# Antibody mutations against a Streptomyces albireticuli DUF3040 domain-containing protein

The target was this DUF3040 domain-containing protein: MPSETPDEAIRRLEAERHMYSETFKNTDAGDPVTRAQLQQEMNSRTNEIQEIRADMAAGGDCLQRIVFLALAAGAGATAWWAPWPSWARLLLAVAAVGLLWIGAS

The starting antibody Fv, with its heavy (HC) and light (LC) chains each numbered sequentially, was: VH: EVKLEESGGGLVQPGGSLKLSCAASGFTFDDYHMSWVRQTPDKRLELVAATFKDGDLTYYPDSVKGRFTISRDRAKNTLYLQMSSLKSEDTAMYYCTRANGKGPGFLEYWGQGTLVTVSA VL: DIVMTQSQKFMSTSVGDRVTVTCKASQNVNNFLAWYQQKPGQSPKGLIYSASTRDSGVPDRFIGSGSGTDFTLTISNVQSGDLAEYFCQQYKSLPFTFGAGTKLELK

The predicted pose of the binder on its target:
């Protein structure tokens, strides 16, 4: 099993990128081959971090949608069978629509 | 003159704790990546903790993650390694190291080392 | 983790000889490779970084070469003070990893 969480991987990649950035700053502008190699290493880490964050966001979006849809269903059920005044039912319906909007986005 | 001087090693029982210190002089302490490297009795070298300039970034390999903590005390120019839940496998000479800005993982300077022995 | 392999644990030599220590990485490390010298009873000392760049104060007889996965440290005109253990280390990725060392001994 992988022993490195997504957050730990991001921190490791940030540390690697930071090291290459320091070397880049210390490398003479008259050595463009070395500077290009260092830039490539930094870009590689940036791209990998972005991929990990995208994977985490995709998973989180799914869970977030499920939670908001469940909350919207609960608010609608409360409005349906509880003896609320008509203004309270309108407020609950607006809240349920808002939660569906947040969960669907 | 760059000088790194480790201290705090000793004999400890399994499950015990120990805090290593590395007194640094001859350079601006915060301007450099620093790390702890250990050498086990079979002479193998292993990175056990790293801390990076200009931030709170740290790194630990799986062998010590959750048990060891690296920190800096800028007022004292001292690097620390807090070790807990020690195992017999942690028996080693522990070296404080300072990186070179041109080789980002090149450990240019090493202290004399401090011995940690974990035995029942 | 990137595994660094030094296939020879011991190498025998004589003063004045030329000796070559090899190091192989399990994957491409570009030129992000360092060499260290450890004399008996002492802590390691940095020799070479970026595969071929000598650290300050390192004699010209220490020559690093290679890139990618295959690296060498060549010591020309071996001196008695060069009798030590030599470790390669990659620093392309964390954790930095070291070879098991090659000990240079007198014949």
């Amino acid at each position: 099993m992988p022993s490195e969480t997504p957050d730990e991987a991001i921190r490791r990649l940030e540390a690697e990128r930071h090291m290459y950035s320091e070397t880049f700053k210390n490398t003479d502008a008259g050595d463009p081959v070395t500077r290009a190699q260092l830039q490539q290493e930094m870009n590689s880490r940036t791209n990998e971090i972005q991929e990990i964050r995208a994977d985490m966001a995709a998973g989180g979006d799914c869970l977030q949608r499920i939670v908001f849809l469940a909350l919207a269903a609960g608010a609608g059920a409360t409005a349906w069978w509880a003896p609320w005044p008509s203004w309270a039912r309108l407020l609950l319906a607006v809240a349920a629509v808002g939660l569906l909007w947040i969960g669907a986005s | 003159e760059v000088k790194l001087e480790e201290s705090g090693g000793g004999l400890v029982q399994p499950g015990g704790s120990l805090k290593l210190s590395c007194a640094a002089s001859g350079f601006t302490f915060d301007d450099y990546h620093m790390s702890w490297v250990r050498q086990t009795p079979d002479k193998r070298l292993e990175l056990v903790a790293a801390t990076f300039k200009d931030g709170d970034l740290t790194y630990y390999p799986d062998s010590v993650k959750g048990r060891f903590t690296i920190s800096r005390d800028r007022a004292k120019n001292t690097l620390y390694l807090q070790m807990s839940s020690l195992k017999s496998e942690d028996t080693a000479m522990y070296y404080c190291t300072r990186a070179n800005g041109k080789g980002p993982g090149f450990l240019e300077y090493w202290g004399q080392g401090t011995l940690v022995t974990v035995s029942a | 983790d990137i595994v660094m392999t030094q296939s020879q644990k011991f190498m025998s030599t004589s003063v004045g000889d030329r000796v070559t220590v090899t190091c192989k990485a399990s994957q491409n490390v570009n030129n992000f490779l360092a060499w260290y010298q450890q004399k008996p009873g002492q802590s390691p000392k940095g020799l070479i970084y970026s595969a071929s760049t000598r650290d300050s104060g390192v004699p010209d007889r220490f020559i690093g070469s290679g890139s990618g996965t295959d690296f060498t440290l060549t010591i020309s005109n071996v001196q008695s003070g060069d009798l030590a253990e030599y470790f390669c280390q990659q620093y392309k990725s964390l954790p930095f990893t070291f070879g098991a060392g090659t000990k240079l001994e007198l014949k």

Every structure and outcome here was computed, and none has been tested at the bench.

## HC G103V

We begin in CDR-H3, where HC G103V outperformed the starting design in silico. Like the glycine, the valine only grazed target T23. Next door, however, HC K102 gained a backbone hydrogen bond to T23 and a contact with target N26, while a few contacts elsewhere faded. A branched residue restricts the backbone, so valine may have helped by shaping the loop. This design became the parent sequence, the running best on which the next step was built.

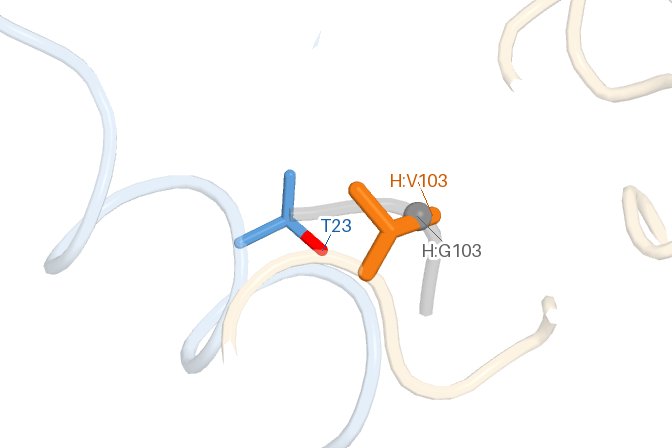
HC G103V beside target T23, with the old side chain gray, the new one orange and target residues blue. The close-ups each come from a single predicted structure, whose polar contacts are dashed; the discussion ignores those that don't recur across predictions.

## HC P104A

Computed binding went down with HC P104A, one position along. Alanine still touched target M19, but LC L94 lost its hold on that methionine. Proline's ring offers both rigidity and nonpolar surface, and either could have been missed. The proline stayed.

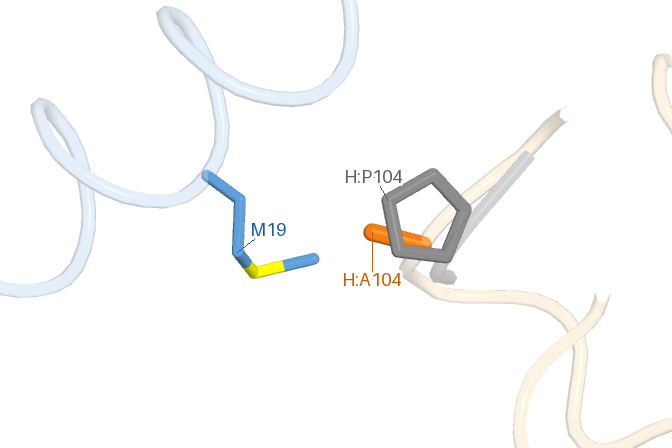
HC P104A near target M19, with the old binder laid onto the new pose.

## LC L94M

In CDR-L3, LC L94M weakened the modelled interaction. Methionine kept leucine's contacts with target R12 and E16, including the backbone hydrogen bond to E16, but no longer lay against M19. Its slimmer, more flexible chain may have filled the space less well, and it was dropped.

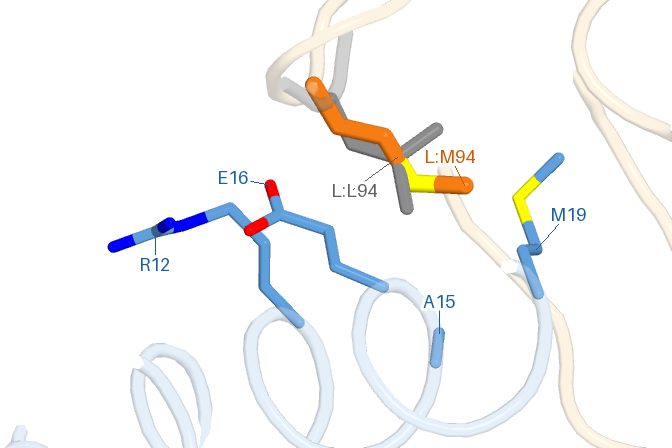
LC L94M among target R12, A15, E16 and M19.

## LC F32D

The CDR-L1 mutation LC F32D underperformed in silico. Phenylalanine had rested against target Y20, L38 and E41, whereas aspartate made no lasting contact and the antibody adopted another pose. A small acid was probably a poor partner for two largely nonpolar side chains and a glutamate. The parent sequence stood.

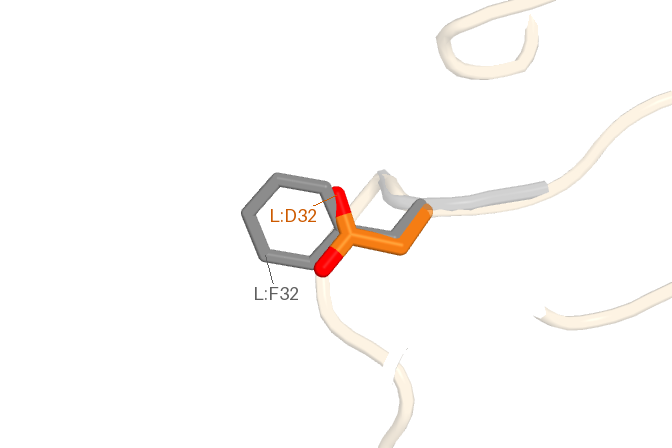
LC F32D, with the old binder laid onto the new pose and no target residue near enough to draw.

## LC F32W

At the same position, LC F32W raised computed binding. Tryptophan preserved the contacts with target Y20, L38 and E41, reached Q37, and added hydrogen bonds to Y20 and E41. Its larger ring carries an NH donor, which plausibly suited this partly greasy, partly polar patch. W32 joined the parent sequence.

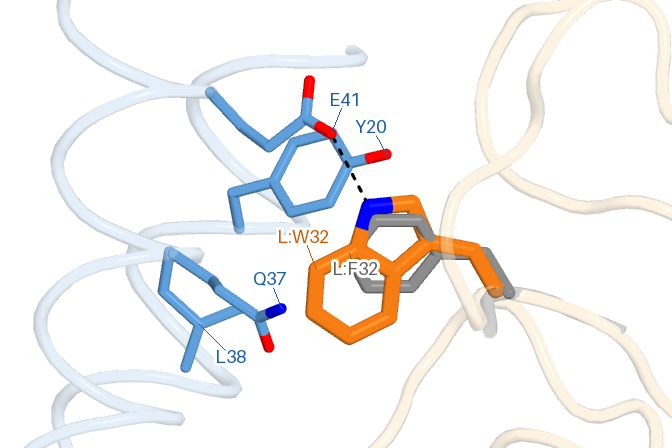
LC F32W with target Y20, Q37, L38 and E41.

## HC F29I

HC F29I, in CDR-H1, left the modelled interaction about the same. Neither residue made steady contact with the target. Elsewhere, HC H33 picked up target M19 while HC K102 lost its hydrogen bond to T23. With no clear gain, F29 was retained.

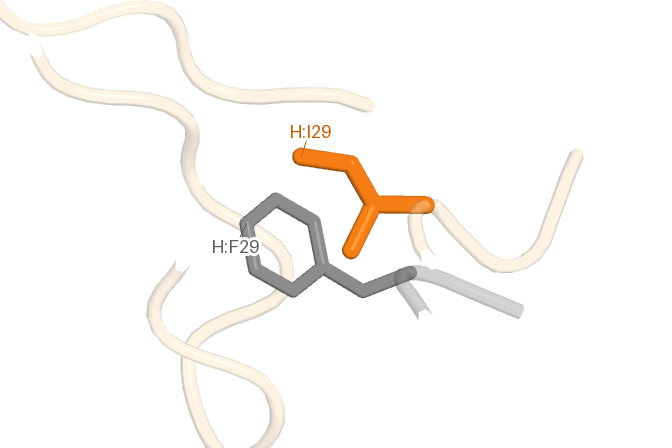
HC F29I, with no target residue near enough to draw.

## HC G101P

Back in CDR-H3, HC G101P was expected to reduce affinity. The glycine backbone had hydrogen-bonded to target N26; the proline merely brushed R12 and E16, in a different pose. Proline lacks an amide hydrogen and cannot adopt many of glycine's conformations, so it may have distorted the loop. We kept the glycine.

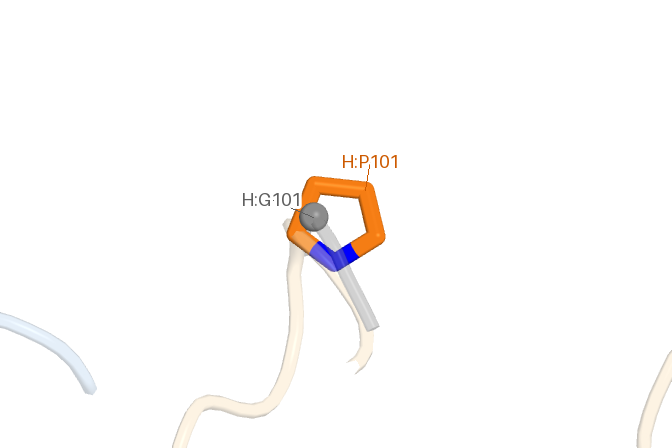
HC G101P, with the old binder laid onto the new pose and no target residue near enough to draw.

## LC S93T

The modelled interaction also got weaker with LC S93T, in CDR-L3. Serine had sat at the fringe of target E16 and R45, while threonine ended up just touching E22 as the pose changed. Such faint contacts did not explain why one methyl group mattered, and the mutation was set aside.

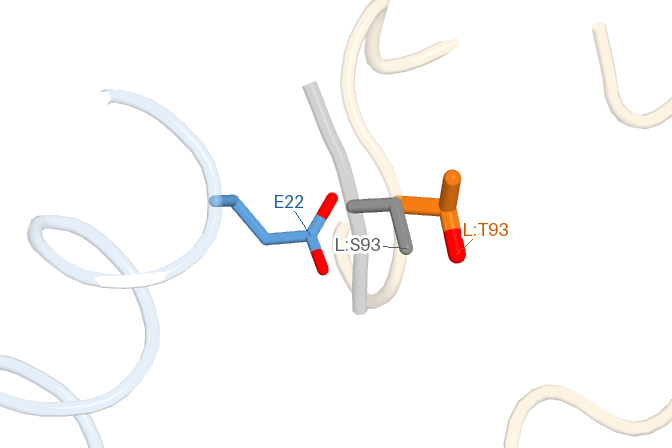
LC S93T near target E22, with the old binder laid onto the new pose.

## HC V103L

HC V103L underperformed the parent sequence in silico. Leucine skimmed target T23 just as valine had, so the contacts offered no explanation. Since valine beat both glycine and leucine, its branching close to the backbone may have mattered more than bulk. Valine remained.

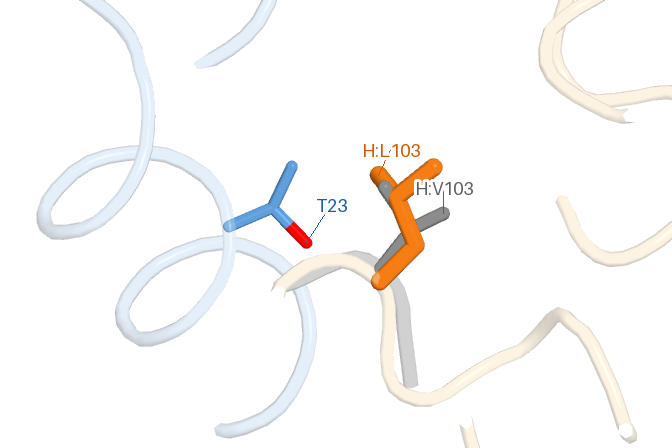
HC V103L beside target T23.

## HC Y59Q + LC L94W

Computed binding fell sharply with HC Y59Q + LC L94W. In CDR-H2, glutamine kept tyrosine's contact with target R12 and added A15, while tryptophan reproduced leucine's contacts with R12 and E16. Farther off, HC F52 gained target H18, and framework residue HC K65 lost its salt bridge to target E8. Replacing two of R12's neighbours may have disturbed that end of the interface, but neither mutation could be blamed individually. Both were discarded.

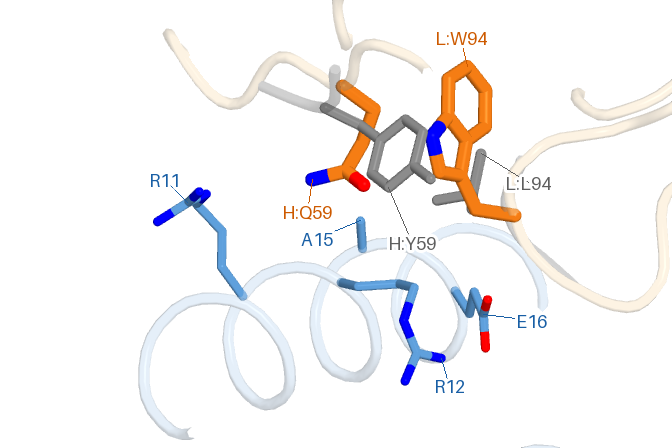
HC Y59Q + LC L94W around target R11, R12, A15 and E16.

## HC L57F

HC L57F, also in CDR-H2, was expected to enhance affinity. Leucine had touched target E14 and A15; phenylalanine kept A15 and traded E14 for R11 and R12. An aromatic face can lie along arginine side chains and attract their positive charge, a likely benefit here. HC H33 also gained a hydrogen bond to target E22, although HC G101 lost its bond to N26. F57 was carried forward.

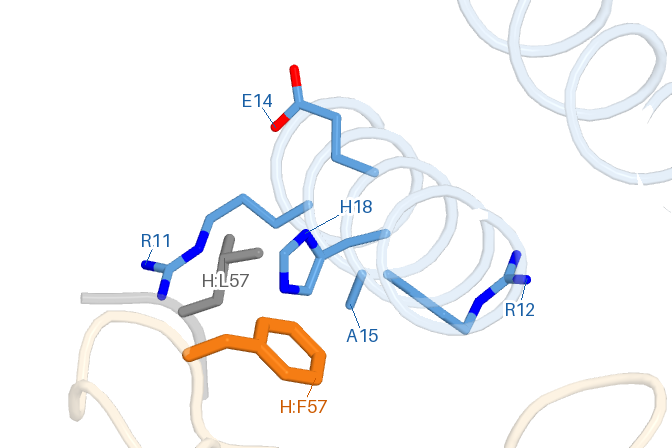
HC L57F with target R11, R12, E14, A15 and H18.

## HC Y59R

With HC Y59R, the modelled interaction got much weaker. Arginine still lay against target R12, but now put one positive charge beside another. HC F57 lost its contacts with R11 and R12, and LC L94 slipped off M19. Repulsion and the loss of the aromatic ring could both have contributed. The parent sequence kept its tyrosine.

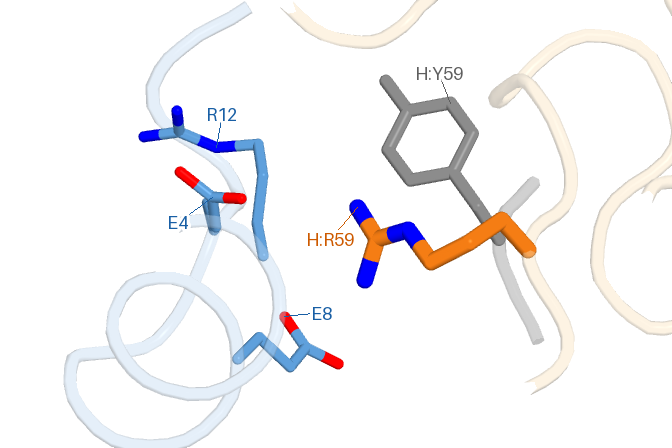
HC Y59R near target E4, E8 and R12.

## LC W32F + LC S93P

The pair LC W32F + LC S93P underperformed by a wide margin in silico. Phenylalanine held target Y20, L38 and E41 but gave up Q37 and the hydrogen bond to E41. Proline, much like serine, made only glancing contacts, here with E16, Y20 and R45. It may have strained CDR-L3, though this step could not separate the two effects. Neither mutation was kept.

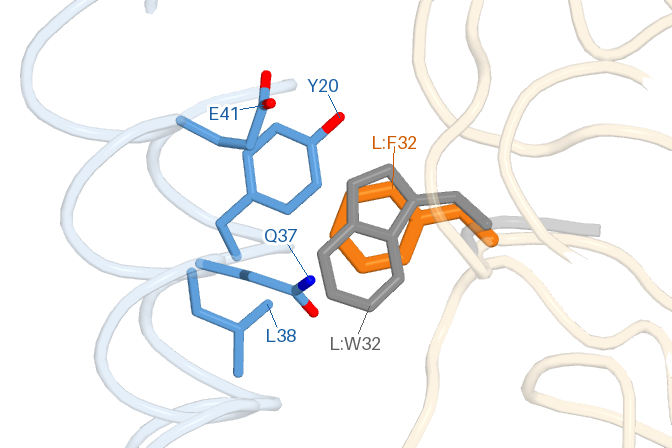
LC W32F with target Y20, Q37, L38 and E41.

## HC F52L + LC S93E

HC F52L + LC S93E was expected to reduce affinity greatly. In CDR-H2, leucine touched the same target residues as phenylalanine: A15, H18 and M19. The new glutamate brought negative charge close to target E16. Meanwhile, HC F57 lost R12 and HC K102 lost its hydrogen bond to T23. Repulsion and a smaller nonpolar surface were both plausible causes, and the pair was rejected.

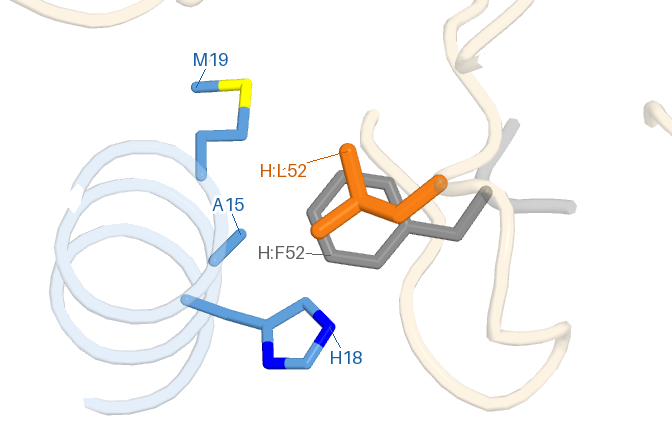
HC F52L against target A15, H18 and M19.

## LC L94F

Computed binding was essentially unchanged by LC L94F. Phenylalanine matched leucine's contacts with target R12, E16 and M19 and kept the backbone hydrogen bond to E16, although HC Y59 lost touch with R12. The site seemed to tolerate this ring without rewarding it, so leucine stayed.

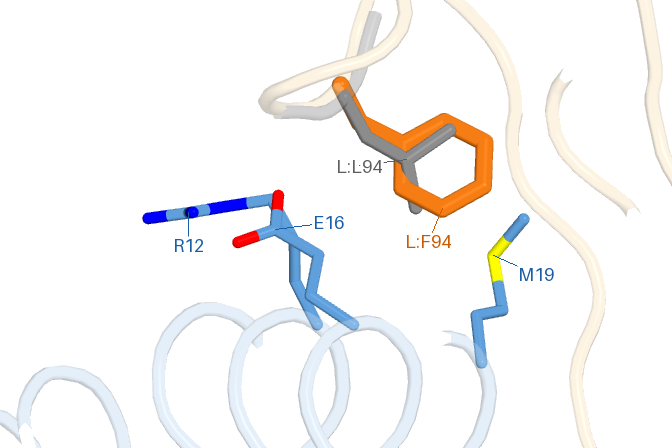
LC L94F among target R12, E16 and M19.

## HC T58S + LC N31K

The modelled interaction got stronger with HC T58S + LC N31K. In CDR-H2, threonine had only grazed target R11, and serine made no steady contact. In CDR-L1, asparagine had just reached target Q37, whereas the longer lysine lay against T34 and hydrogen-bonded to it. That bond was a tempting explanation, but neither mutation was tried alone. Both entered the parent sequence.

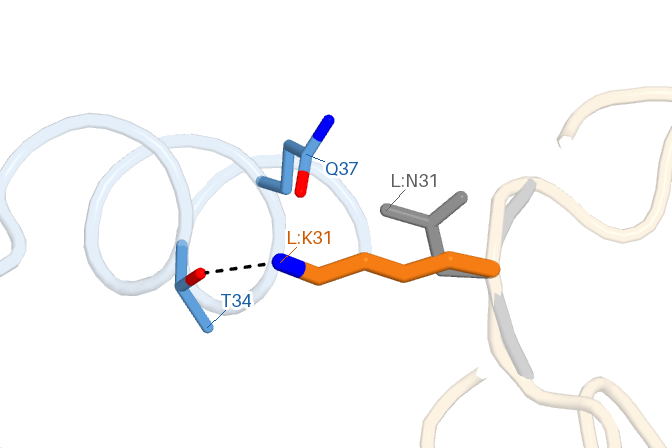
LC N31K near target T34 and Q37.

## LC W32F

Made on its own, LC W32F lowered computed binding. Phenylalanine again lost target Q37 and the hydrogen bond to E41, and neighbouring LC K31 no longer nestled against T34. This supported the inference that tryptophan's extra surface and donor were useful here, and W32 was retained.

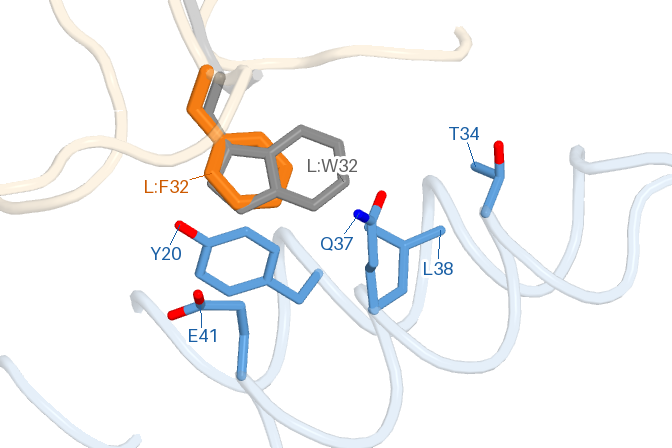
LC W32F with target Y20, T34, Q37, L38 and E41.

## The best design

The best design combined HC L57F + HC T58S + HC G103V + LC N31K + LC F32W. It far outperformed the start in silico, and its interface was predicted with confidence.

Its sequence was: VH: EVKLEESGGGLVQPGGSLKLSCAASGFTFDDYHMSWVRQTPDKRLELVAATFKDGDFSYYPDSVKGRFTISRDRAKNTLYLQMSSLKSEDTAMYYCTRANGKVPGFLEYWGQGTLVTVSA VL: DIVMTQSQKFMSTSVGDRVTVTCKASQNVNKWLAWYQQKPGQSPKGLIYSASTRDSGVPDRFIGSGSGTDFTLTISNVQSGDLAEYFCQQYKSLPFTFGAGTKLELK

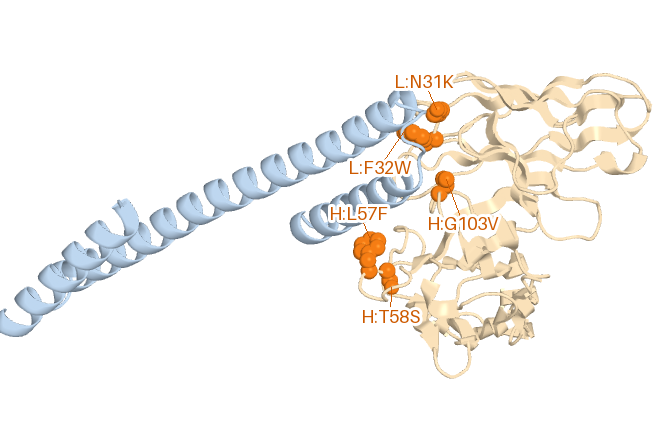
The whole final complex, with the target pale blue, the binder pale orange and side chains that differ from the start as orange spheres.

## What this target wants from a binder

The predictions favored aromatic side chains along a mostly helical surface. HC F57 covered target R11, R12 and A15, with HC Y59 also against R12. Target M19 was surrounded by nonpolar residues: HC F52, HC P104, LC F96 and LC L94, where phenylalanine served about as well as leucine. The patch of target Y20, Q37, L38 and E41 preferred tryptophan at LC 32, a broad ring that could also donate a hydrogen bond.

Around these, the models placed lysines opposite acids: HC K53 at target E22, HC K65 at E8 and LC K92 at E41. Hydrogen bonds came from HC H33 to E22, LC N30 to E41 and LC K31 to T34, and from the backbones of HC K102, LC K92 and LC L94. Even positions with little direct contact mattered, with valine favored at HC 103 and serine at LC 93.

The predictions argued against a positive charge beside target R12, an acid at LC 32, methionine at LC 94 and, less certainly, an acid beside target E16. They also favored leaving the glycine at HC 101 and the proline at HC 104 in place, probably to preserve the shape of CDR-H3.